Mutations in an antibody Fv modelled against a DUF5776 domain-containing protein

The target was the DUF5776 domain-containing protein from Levilactobacillus brevis.

Target sequence: MSLTSSSQTFSTSSSTTKATTQKTNEQNVKQQLIKSLTKLGSVSFDTQSKTYTLTVTNQSLKKTIAALNQDPSQAKAAKWPKFTNNFAKTSQSLKQALGRGYTFVIRVGHQSPVLVYKDGFVTKNKFES

Starting heavy chain (HC) and light chain (LC), each numbered sequentially: VH: EVQLLESGGGLVQPGGSLRLSCAASGFTFDLFWASWVRQAPGKGLEWVSAINTILNVTYYADSVKGRFTISRDNSKNTLYLQMNSLRAEDTAVYYCAKEDYTDEYWGQGTLVTVSS VL: DIQMTQSPSSLSASVGDRVTITCRASQSIGNLLNWYQQKPGKAPKLLIYAADSLDSGVPSRFSGSGSGTDFTLTISSLQPEDFATYYCQQEYNKDKLTFGQGTKVEIK

Computed backbone of the complex, before any changes:
Amino acid sequence: MSLTSSSQTFSTSSSTTKATTQKTNEQNVKQQLIKSLTKLGSVSFDTQSKTYTLTVTNQSLKKTIAALNQDPSQAKAAKWPKFTNNFAKTSQSLKQALGRGYTFVIRVGHQSPVLVYKDGFVTKNKFES
Amino acid sequence: EVQLLESGGGLVQPGGSLRLSCAASGFTFDLFWASWVRQAPGKGLEWVSAINTILNVTYYADSVKGRFTISRDNSKNTLYLQMNSLRAEDTAVYYCAKEDYTDEYWGQGTLVTVSS
Amino acid sequence: DIQMTQSPSSLSASVGDRVTITCRASQSIGNLLNWYQQKPGKAPKLLIYAADSLDSGVPSRFSGSGSGTDFTLTISSLQPEDFATYYCQQEYNKDKLTFGQGTKVEIK
Repeated sequence: MSLTSSSQTFSTSSSTTKATTQKTNEQNVKQQLIKSLTKLGSVSFDTQSKTYTLTVTNQSLKKTIAALNQDPSQAKAAKWPKFTNNFAKTSQSLKQALGRGYTFVIRVGHQSPVLVYKDGFVTKNKFES
Repeated sequence: EVQLLESGGGLVQPGGSLRLSCAASGFTFDLFWASWVRQAPGKGLEWVSAINTILNVTYYADSVKGRFTISRDNSKNTLYLQMNSLRAEDTAVYYCAKEDYTDEYWGQGTLVTVSS
Repeated sequence: DIQMTQSPSSLSASVGDRVTITCRASQSIGNLLNWYQQKPGKAPKLLIYAADSLDSGVPSRFSGSGSGTDFTLTISSLQPEDFATYYCQQEYNKDKLTFGQGTKVEIK
């Protein structure tokens, strides 16, 4: 069942069909991310910015991020680079599934992101340059 | 502790098929990334295939694309490699590997021999 | 595809020697370079990730350096358990991971 059944009131010919197909793909990816990342946090998607956001709720990861906010020199000891690279692989898979231009963000609460990725590459890493 | 155990290797003629399995056991949650890496006798490591288990996106080396298929069954915590149209150059020990958030695990390998 | 070239292909060394192995990528890979150790009949073991970060439990005599295209693995004082084959591996191109051809470190 399409999650966008009410969108039919806005449909026009082939360009509306293309946009609806991509919206379906975006929603399917969102549901996969929600399912796969449920132990780390909640996942949202903003259609205008093409951004998937993992908002961390896992207490151990929140404690690690809080410790790194206090002392970023501990990033290697906390295995932050390995964690960061694992999510770069997720960003690469987003590119393969949806095409270029999608952003993946990791944050705690409403704070600024600790990690931002685009097209398989990290573009912001709060604890490493 | 996570353990990986490969199985399904053996002797097969060229053109034949085998299905390799990699069973994971322990207290570990879902895999981020799982892969197959092979090593021909006396040779170096060659990456074969991978799957991003978060998004179910698969990747293949050119040497196996179209012949091998990586898949998984999360209910059995098992990774598979279906190998079709086998060739002599596919003879190798096949390792499975997986990543958890910060850790990496390898199996002991299973030998595949492709010969007449 | 990103080619990884290791040097030397093999070397002979004595316990206590300083050993240096190099790895060159055919294009810039940033710091997305891993080093693995493999002993005969065993699976590879991750030593270093992100060019210079030691994996858990890896002795401090191992170190990695480099970025871009040129990378180095150093063993500051070789121990009997370090006689093995070492591989570099790039993770920059996540669609097609590649290993170097390996460097065998043998007892002199």

All structures, and all judgements of whether a mutation helped, harmed or preserved binding, were computed rather than measured.

Mutant 1. With serine in place of HC Phe29 and glutamate in place of LC Asp55, predicted binding was stronger. HC Phe29, in CDR-H1, had only grazed target Lys39, and serine made no lasting contact. In CDR-L2, the salt bridge to target Lys79 dwindled to a marginal contact, while HC Asn52 lost a hydrogen bond to the backbone of target Lys89. These losses did not explain the gain. Both mutations were carried forward as the working design.

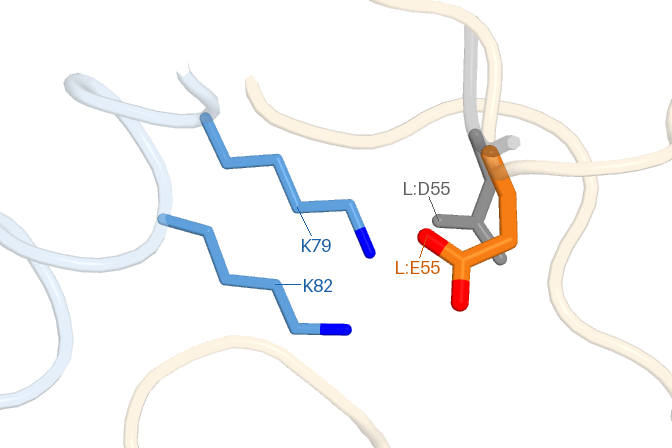
Glutamate in place of LC Asp55 near target Lys79 and Lys82, with the old side chain gray, the new one orange and target residues blue. The close-ups each come from a single predicted structure, whose polar contacts are dashed; the text follows the consensus of the predictions, so the two can differ.

Mutant 2. The binder bearing valine in place of HC Thr102 and aspartate in place of HC Glu104 was predicted to engage the target about as tightly as the working design. Valine still lay against target Lys79 but lost the backbone hydrogen bond to it. Aspartate formed a salt bridge with target Lys82, which glutamate had scarcely reached. The two CDR-H3 changes may have offset each other, and neither was kept.

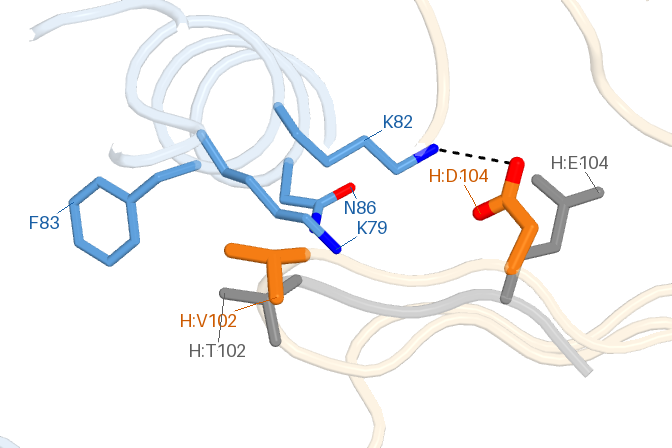
Valine in place of HC Thr102 and aspartate in place of HC Glu104, near target Lys79 and Lys82.

Mutant 3. Taken alone, leucine in place of HC Ile54 gave about the same computed binding as the working design. This CDR-H2 residue kept its packing and backbone hydrogen bond with target Ser36, while trading target Leu33 for Leu37. One aliphatic contact on the helix apparently served as well as another. Isoleucine was retained.

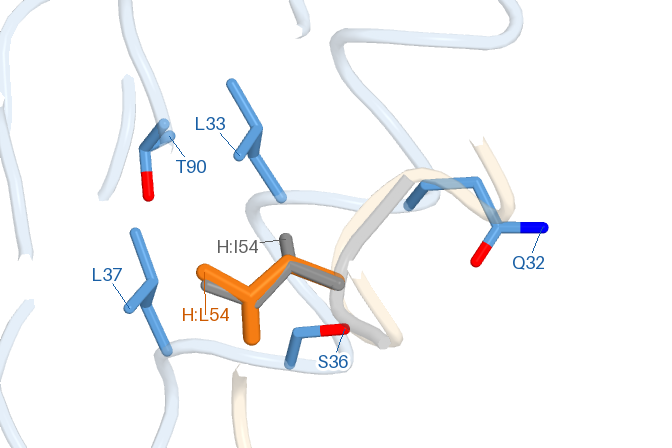
Leucine in place of HC Ile54, near target Leu33, Ser36 and Leu37.

Mutant 4. Modelled binding with valine in place of HC Ile54 was essentially unchanged. Valine likewise held target Ser36 and shifted from target Leu33 to Leu37, adding a backbone hydrogen bond to target Gln32. The position seemed to accept aliphatic side chains of several shapes, and the working design stood.

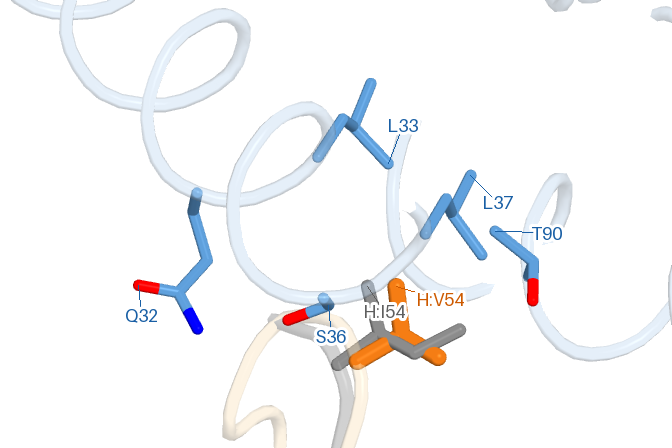
Valine in place of HC Ile54, near target Gln32, Leu33, Ser36 and Leu37.

Mutant 5. The binder with proline in place of HC Val57 and phenylalanine in place of LC Tyr49 was predicted to hold the target far less tightly than the working design. Proline kept target Ser93 but lost Gln96. Its CDR-H2 neighbours shifted too: HC Asn52 lost packing on target Ser93, HC Ile54 lost its hydrogen bond to target Ser36, and HC Leu55 left target Leu33 for Val29 and Gln32. The framework phenylalanine kept target Lys82 and added Lys79 and Pro81. Proline may have distorted the loop, although the pairing prevented firm attribution. Both were discarded.

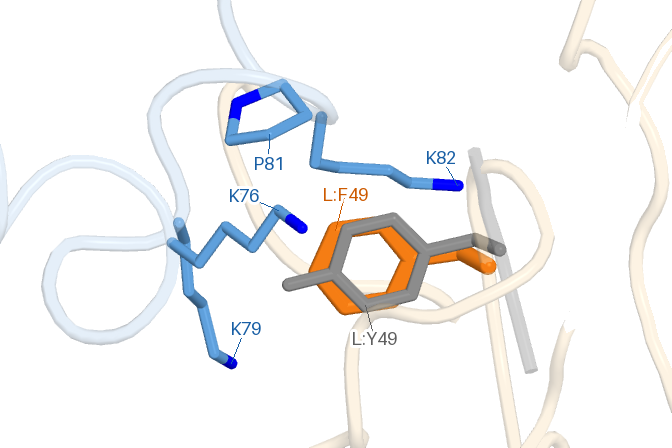
Phenylalanine in place of LC Tyr49, near target Lys79, Pro81 and Lys82.

Mutant 6. Taken together, histidine in place of HC Tyr101 and isoleucine in place of LC Ser56 were expected to leave binding about level. In CDR-H3, histidine preserved the backbone hydrogen bond to target Asn86 but rested on target Phe83 instead of Leu40 and Phe87. In CDR-L2, isoleucine replaced a hydrogen bond to target Lys79 with nonpolar contact. Neither was adopted.

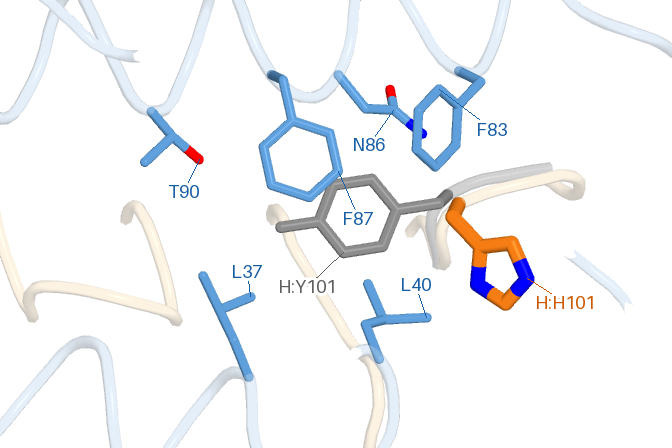
Histidine in place of HC Tyr101, near target Leu40, Phe83, Asn86 and Phe87.

Mutant 7. With tyrosine in place of HC Leu55, predicted binding was far weaker. The CDR-H2 leucine had nestled among target Leu33, Ser93 and Leu94, whereas the mutant could not be positioned reliably. This largely hydrophobic site may be too tight for a bulky, hydroxyl-bearing ring. Leucine stayed.

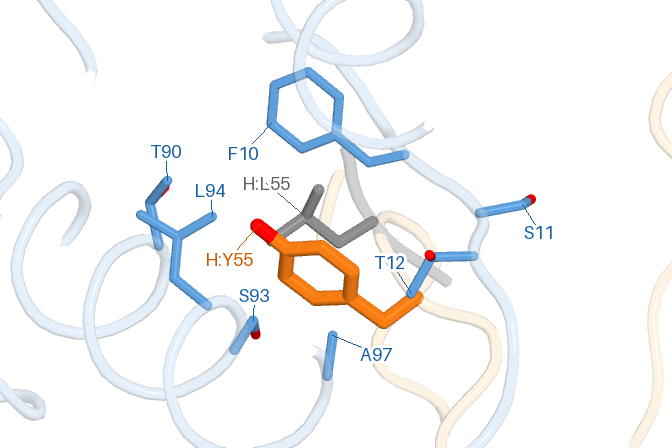
Tyrosine in place of HC Leu55, shown with target Phe10, Thr90, Ser93 and Leu94.

Mutant 8. The binder bearing glutamate in place of HC Asp100 and leucine in place of LC Asp95 was computed to engage far less tightly than the working design. In CDR-H3, the backbone hydrogen bond to target Asn86 gave way to a glancing contact. In CDR-L3, a hydrogen bond to target Gln96 gave way to packing against Gln92. HC Thr102 and LC Ser56 also lost hydrogen bonds to target Lys79. This spread of polar losses plausibly caused the decline, and both mutations were dropped.

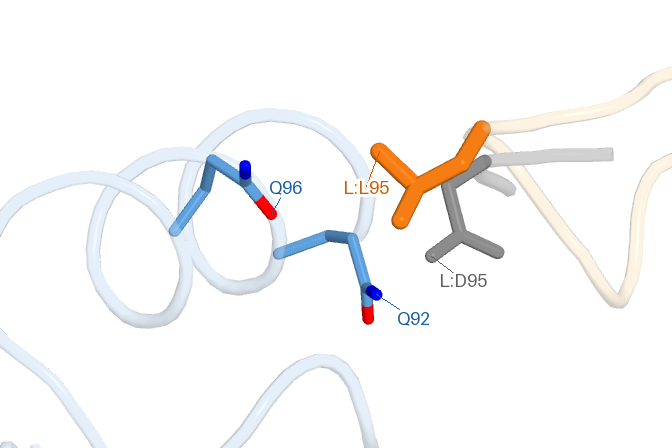
Leucine in place of LC Asp95, near target Gln92 and Gln96.

Mutant 9. On its own, phenylalanine in place of HC Tyr59 was expected to loosen binding relative to the working design. The CDR-H2 ring still met target Gln96, but lost contact with target Gln92 and the hydrogen bond to target Ser93. Since only a hydroxyl had been removed, that bond probably mattered. Tyrosine was kept.

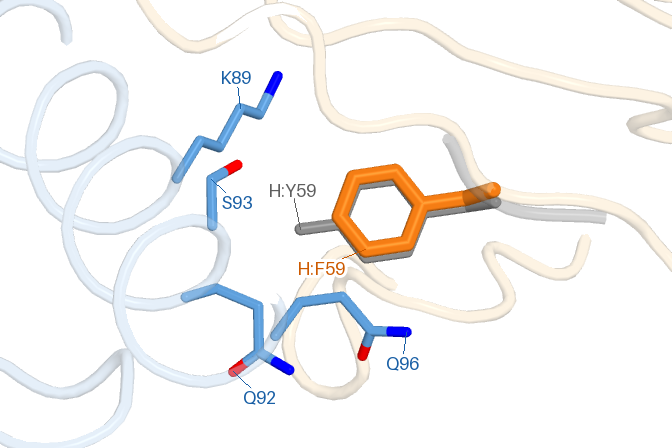
Phenylalanine in place of HC Tyr59, near target Gln92, Ser93 and Gln96.

Mutant 10. With phenylalanine in place of both HC Tyr101 and LC Asp95, modelled binding was weaker. The HC ring kept its earlier contacts and added target Phe83. The LC ring lay against target Gln92 and Gln96 but could not reproduce aspartate's hydrogen bond to the latter. As in mutant 8, a hydrophobic residue may have suited these glutamines poorly, though neither mutant isolated that change. The pair was set aside.

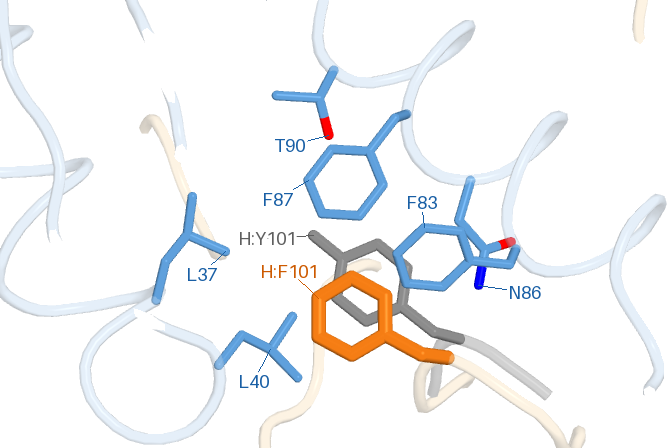
Phenylalanine in place of HC Tyr101, near target Leu40, Phe83, Asn86 and Phe87.

Mutant 11. The binder carrying glutamate in place of HC Phe32 was predicted to grip the target much less tightly than the working design. The CDR-H1 ring had leaned on target Leu37, whereas glutamate only brushed target Asn86 and Phe87. HC Thr102 also lost its backbone hydrogen bond to target Lys79. A carboxylate was probably costly to desolvate beside this largely nonpolar patch, and it was not kept.

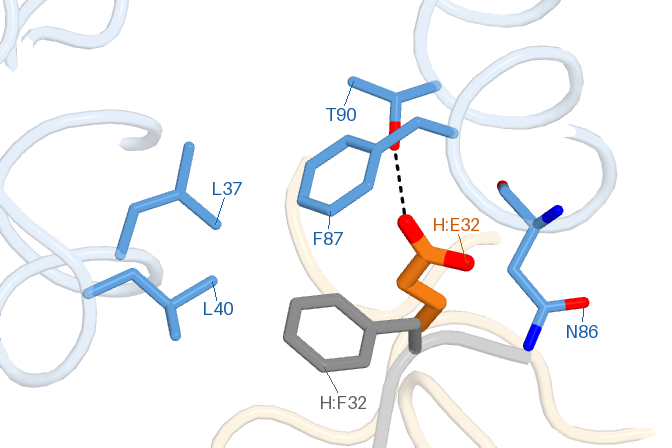
Glutamate in place of HC Phe32, near target Leu37, Asn86 and Phe87.

Mutant 12. By itself, arginine in place of LC Lys94 roughly matched the working design in computed binding. Both CDR-L3 residues lay along target Ala88, Lys89 and Gln92 and hydrogen-bonded to the backbone of target Gly120. Arginine added a hydrogen bond to target Asn85 without evident benefit. Either long, basic side chain seemed adequate, and lysine remained.

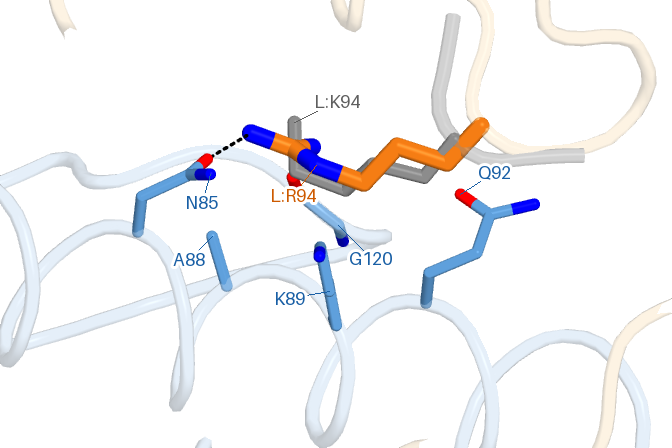
Arginine in place of LC Lys94, near target Asn85, Ala88, Lys89, Gln92 and Gly120.

Mutant 13. Predicted binding with alanine in place of HC Val57 was weaker. Like proline, alanine touched target Ser93 but no longer Gln96, and LC Asp95 lost its hydrogen bond to that glutamine. New contacts from HC Ile54 and HC Leu55 to target Gln32 apparently did not compensate. Valine, whose branched side chain seemed better shaped to span both target residues, was retained.

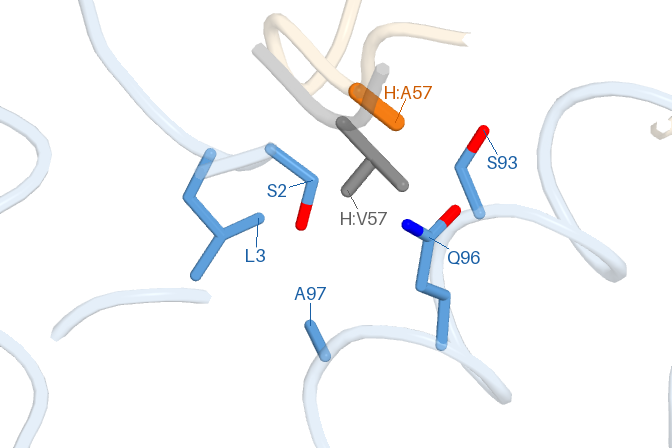
Alanine in place of HC Val57, near target Ser93, Gln96 and Ala97.

Mutant 14. The binder with histidine in place of LC Tyr49 was modelled as engaging about as tightly as the working design. The smaller framework ring kept target Lys82 and added Pro81. HC Asn52 gained a hydrogen bond to target Thr90, while HC Thr102 lost its backbone bond to target Lys79. These shifts may have balanced out, and the mutation was not carried forward.

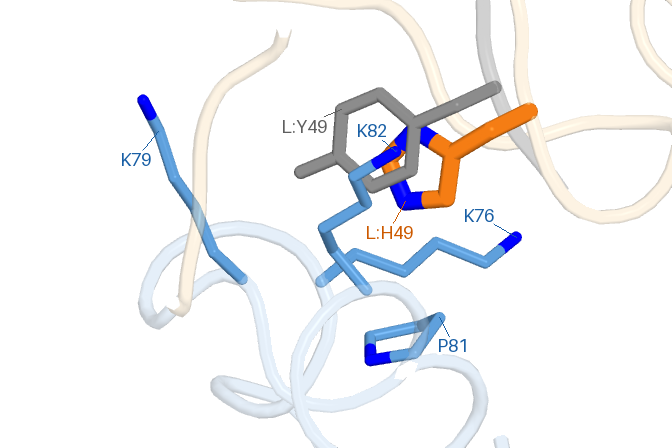
Histidine in place of LC Tyr49, near target Lys79, Pro81 and Lys82.

Mutant 15. Taken alone, aspartate in place of LC Glu91 was expected to give tighter binding than the working design. The shorter CDR-L3 acid kept the hydrogen bond to target Asn85 but gave up the salt bridge to target Lys89. LC Lys94 gained its own hydrogen bond to target Asn85. Shortening may have improved the local fit, although a similar added bond had not helped mutant 12. The mutation joined the working design.

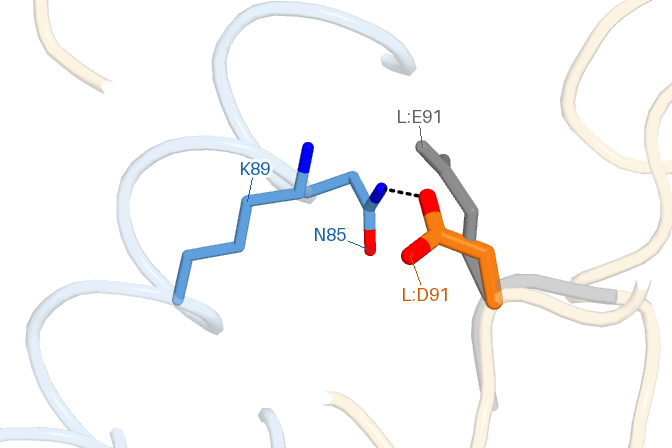
Aspartate in place of LC Glu91, near target Asn85 and Lys89.

Mutant 16. With tyrosine in place of HC Trp33 and serine in place of HC Ala34, computed binding was far weaker. In CDR-H1, either aromatic ring rested on target Lys89, and neither alanine nor serine made a stable target contact. HC Tyr59 lost packing against target Gln96, while HC Asn52 gained a hydrogen bond to the target Lys89 backbone and LC Leu32 met target Asn85. The contacts did not account for so large a decline. Both mutations were discarded.

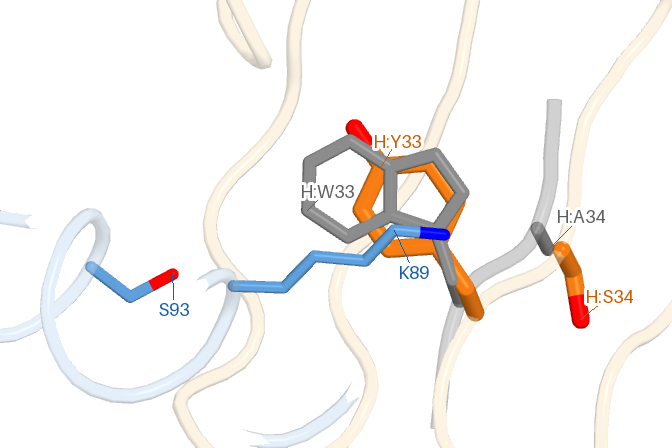
Tyrosine in place of HC Trp33 and serine in place of HC Ala34, with target Lys89 and Ser93.

Mutant 17. The binder bearing proline in place of HC Phe32 and glycine in place of LC Asn93 was predicted to engage the target far more tightly than the working design. Proline gave up packing against target Leu37 and Phe87 and only skimmed Asn86. The CDR-L3 position made no lasting contact before or after. HC Asn52 gained a hydrogen bond to target Thr90, and HC Tyr101 exchanged its backbone bond to target Asn86 for packing. Proline restricts a backbone and glycine frees it, so loop shape may have been responsible, but neither could be credited separately. Both were kept.

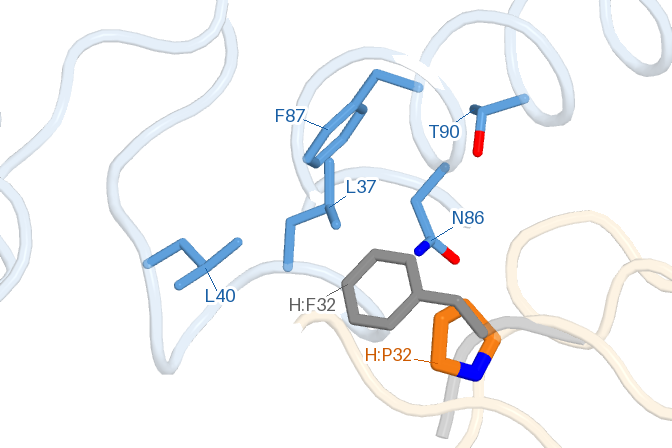
Proline in place of HC Phe32, near target Leu37, Asn86 and Phe87.

Mutant 17 was the best design overall, combining HC Ser29 and Pro32 with LC Glu55, Asp91 and Gly93. Its interface was modelled with confidence, and its predicted binding was far stronger than the starting design's.

Final sequences: VH: EVQLLESGGGLVQPGGSLRLSCAASGFTSDLPWASWVRQAPGKGLEWVSAINTILNVTYYADSVKGRFTISRDNSKNTLYLQMNSLRAEDTAVYYCAKEDYTDEYWGQGTLVTVSS VL: DIQMTQSPSSLSASVGDRVTITCRASQSIGNLLNWYQQKPGKAPKLLIYAADSLESGVPSRFSGSGSGTDFTLTISSLQPEDFATYYCQQDYGKDKLTFGQGTKVEIK

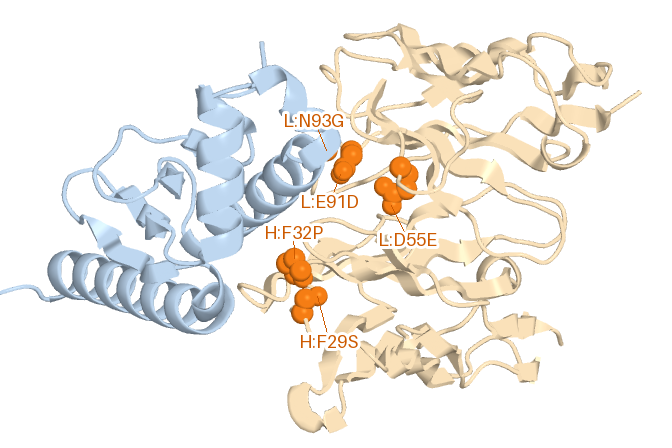
The final complex, with the target pale blue, the binder pale orange and side chains differing from the start as orange spheres.

The predictions favored a CDR-H2 fitted closely to the target's helices: an aliphatic residue at HC 54 beside target Ser36, leucine at HC 55 against target Leu33 and Leu94, valine at HC 57 reaching target Gln96, and tyrosine at HC 59 hydrogen-bonding to target Ser93. In the best model, HC Trp33 and Glu99 held target Lys89, HC Tyr101 covered target Leu40, Phe83 and Phe87, and HC Asp103 and LC Asp52 paired with target Lys79 and Lys76, respectively. Near target Asn85, the predictions preferred a short acid at LC 91 and accepted lysine or arginine at LC 94. They also favored two pairs with little direct contact, HC Ser29 with LC Glu55 and HC Pro32 with LC Gly93.

They disfavored tyrosine at HC 55, alanine at HC 57, phenylalanine at HC 59 and glutamate at HC 32. Proline at HC 57, glutamate at HC 100, hydrophobic residues at LC 95, and HC Tyr33 with HC Ser34 also accompanied weaker predicted binding, but were examined only in double mutants.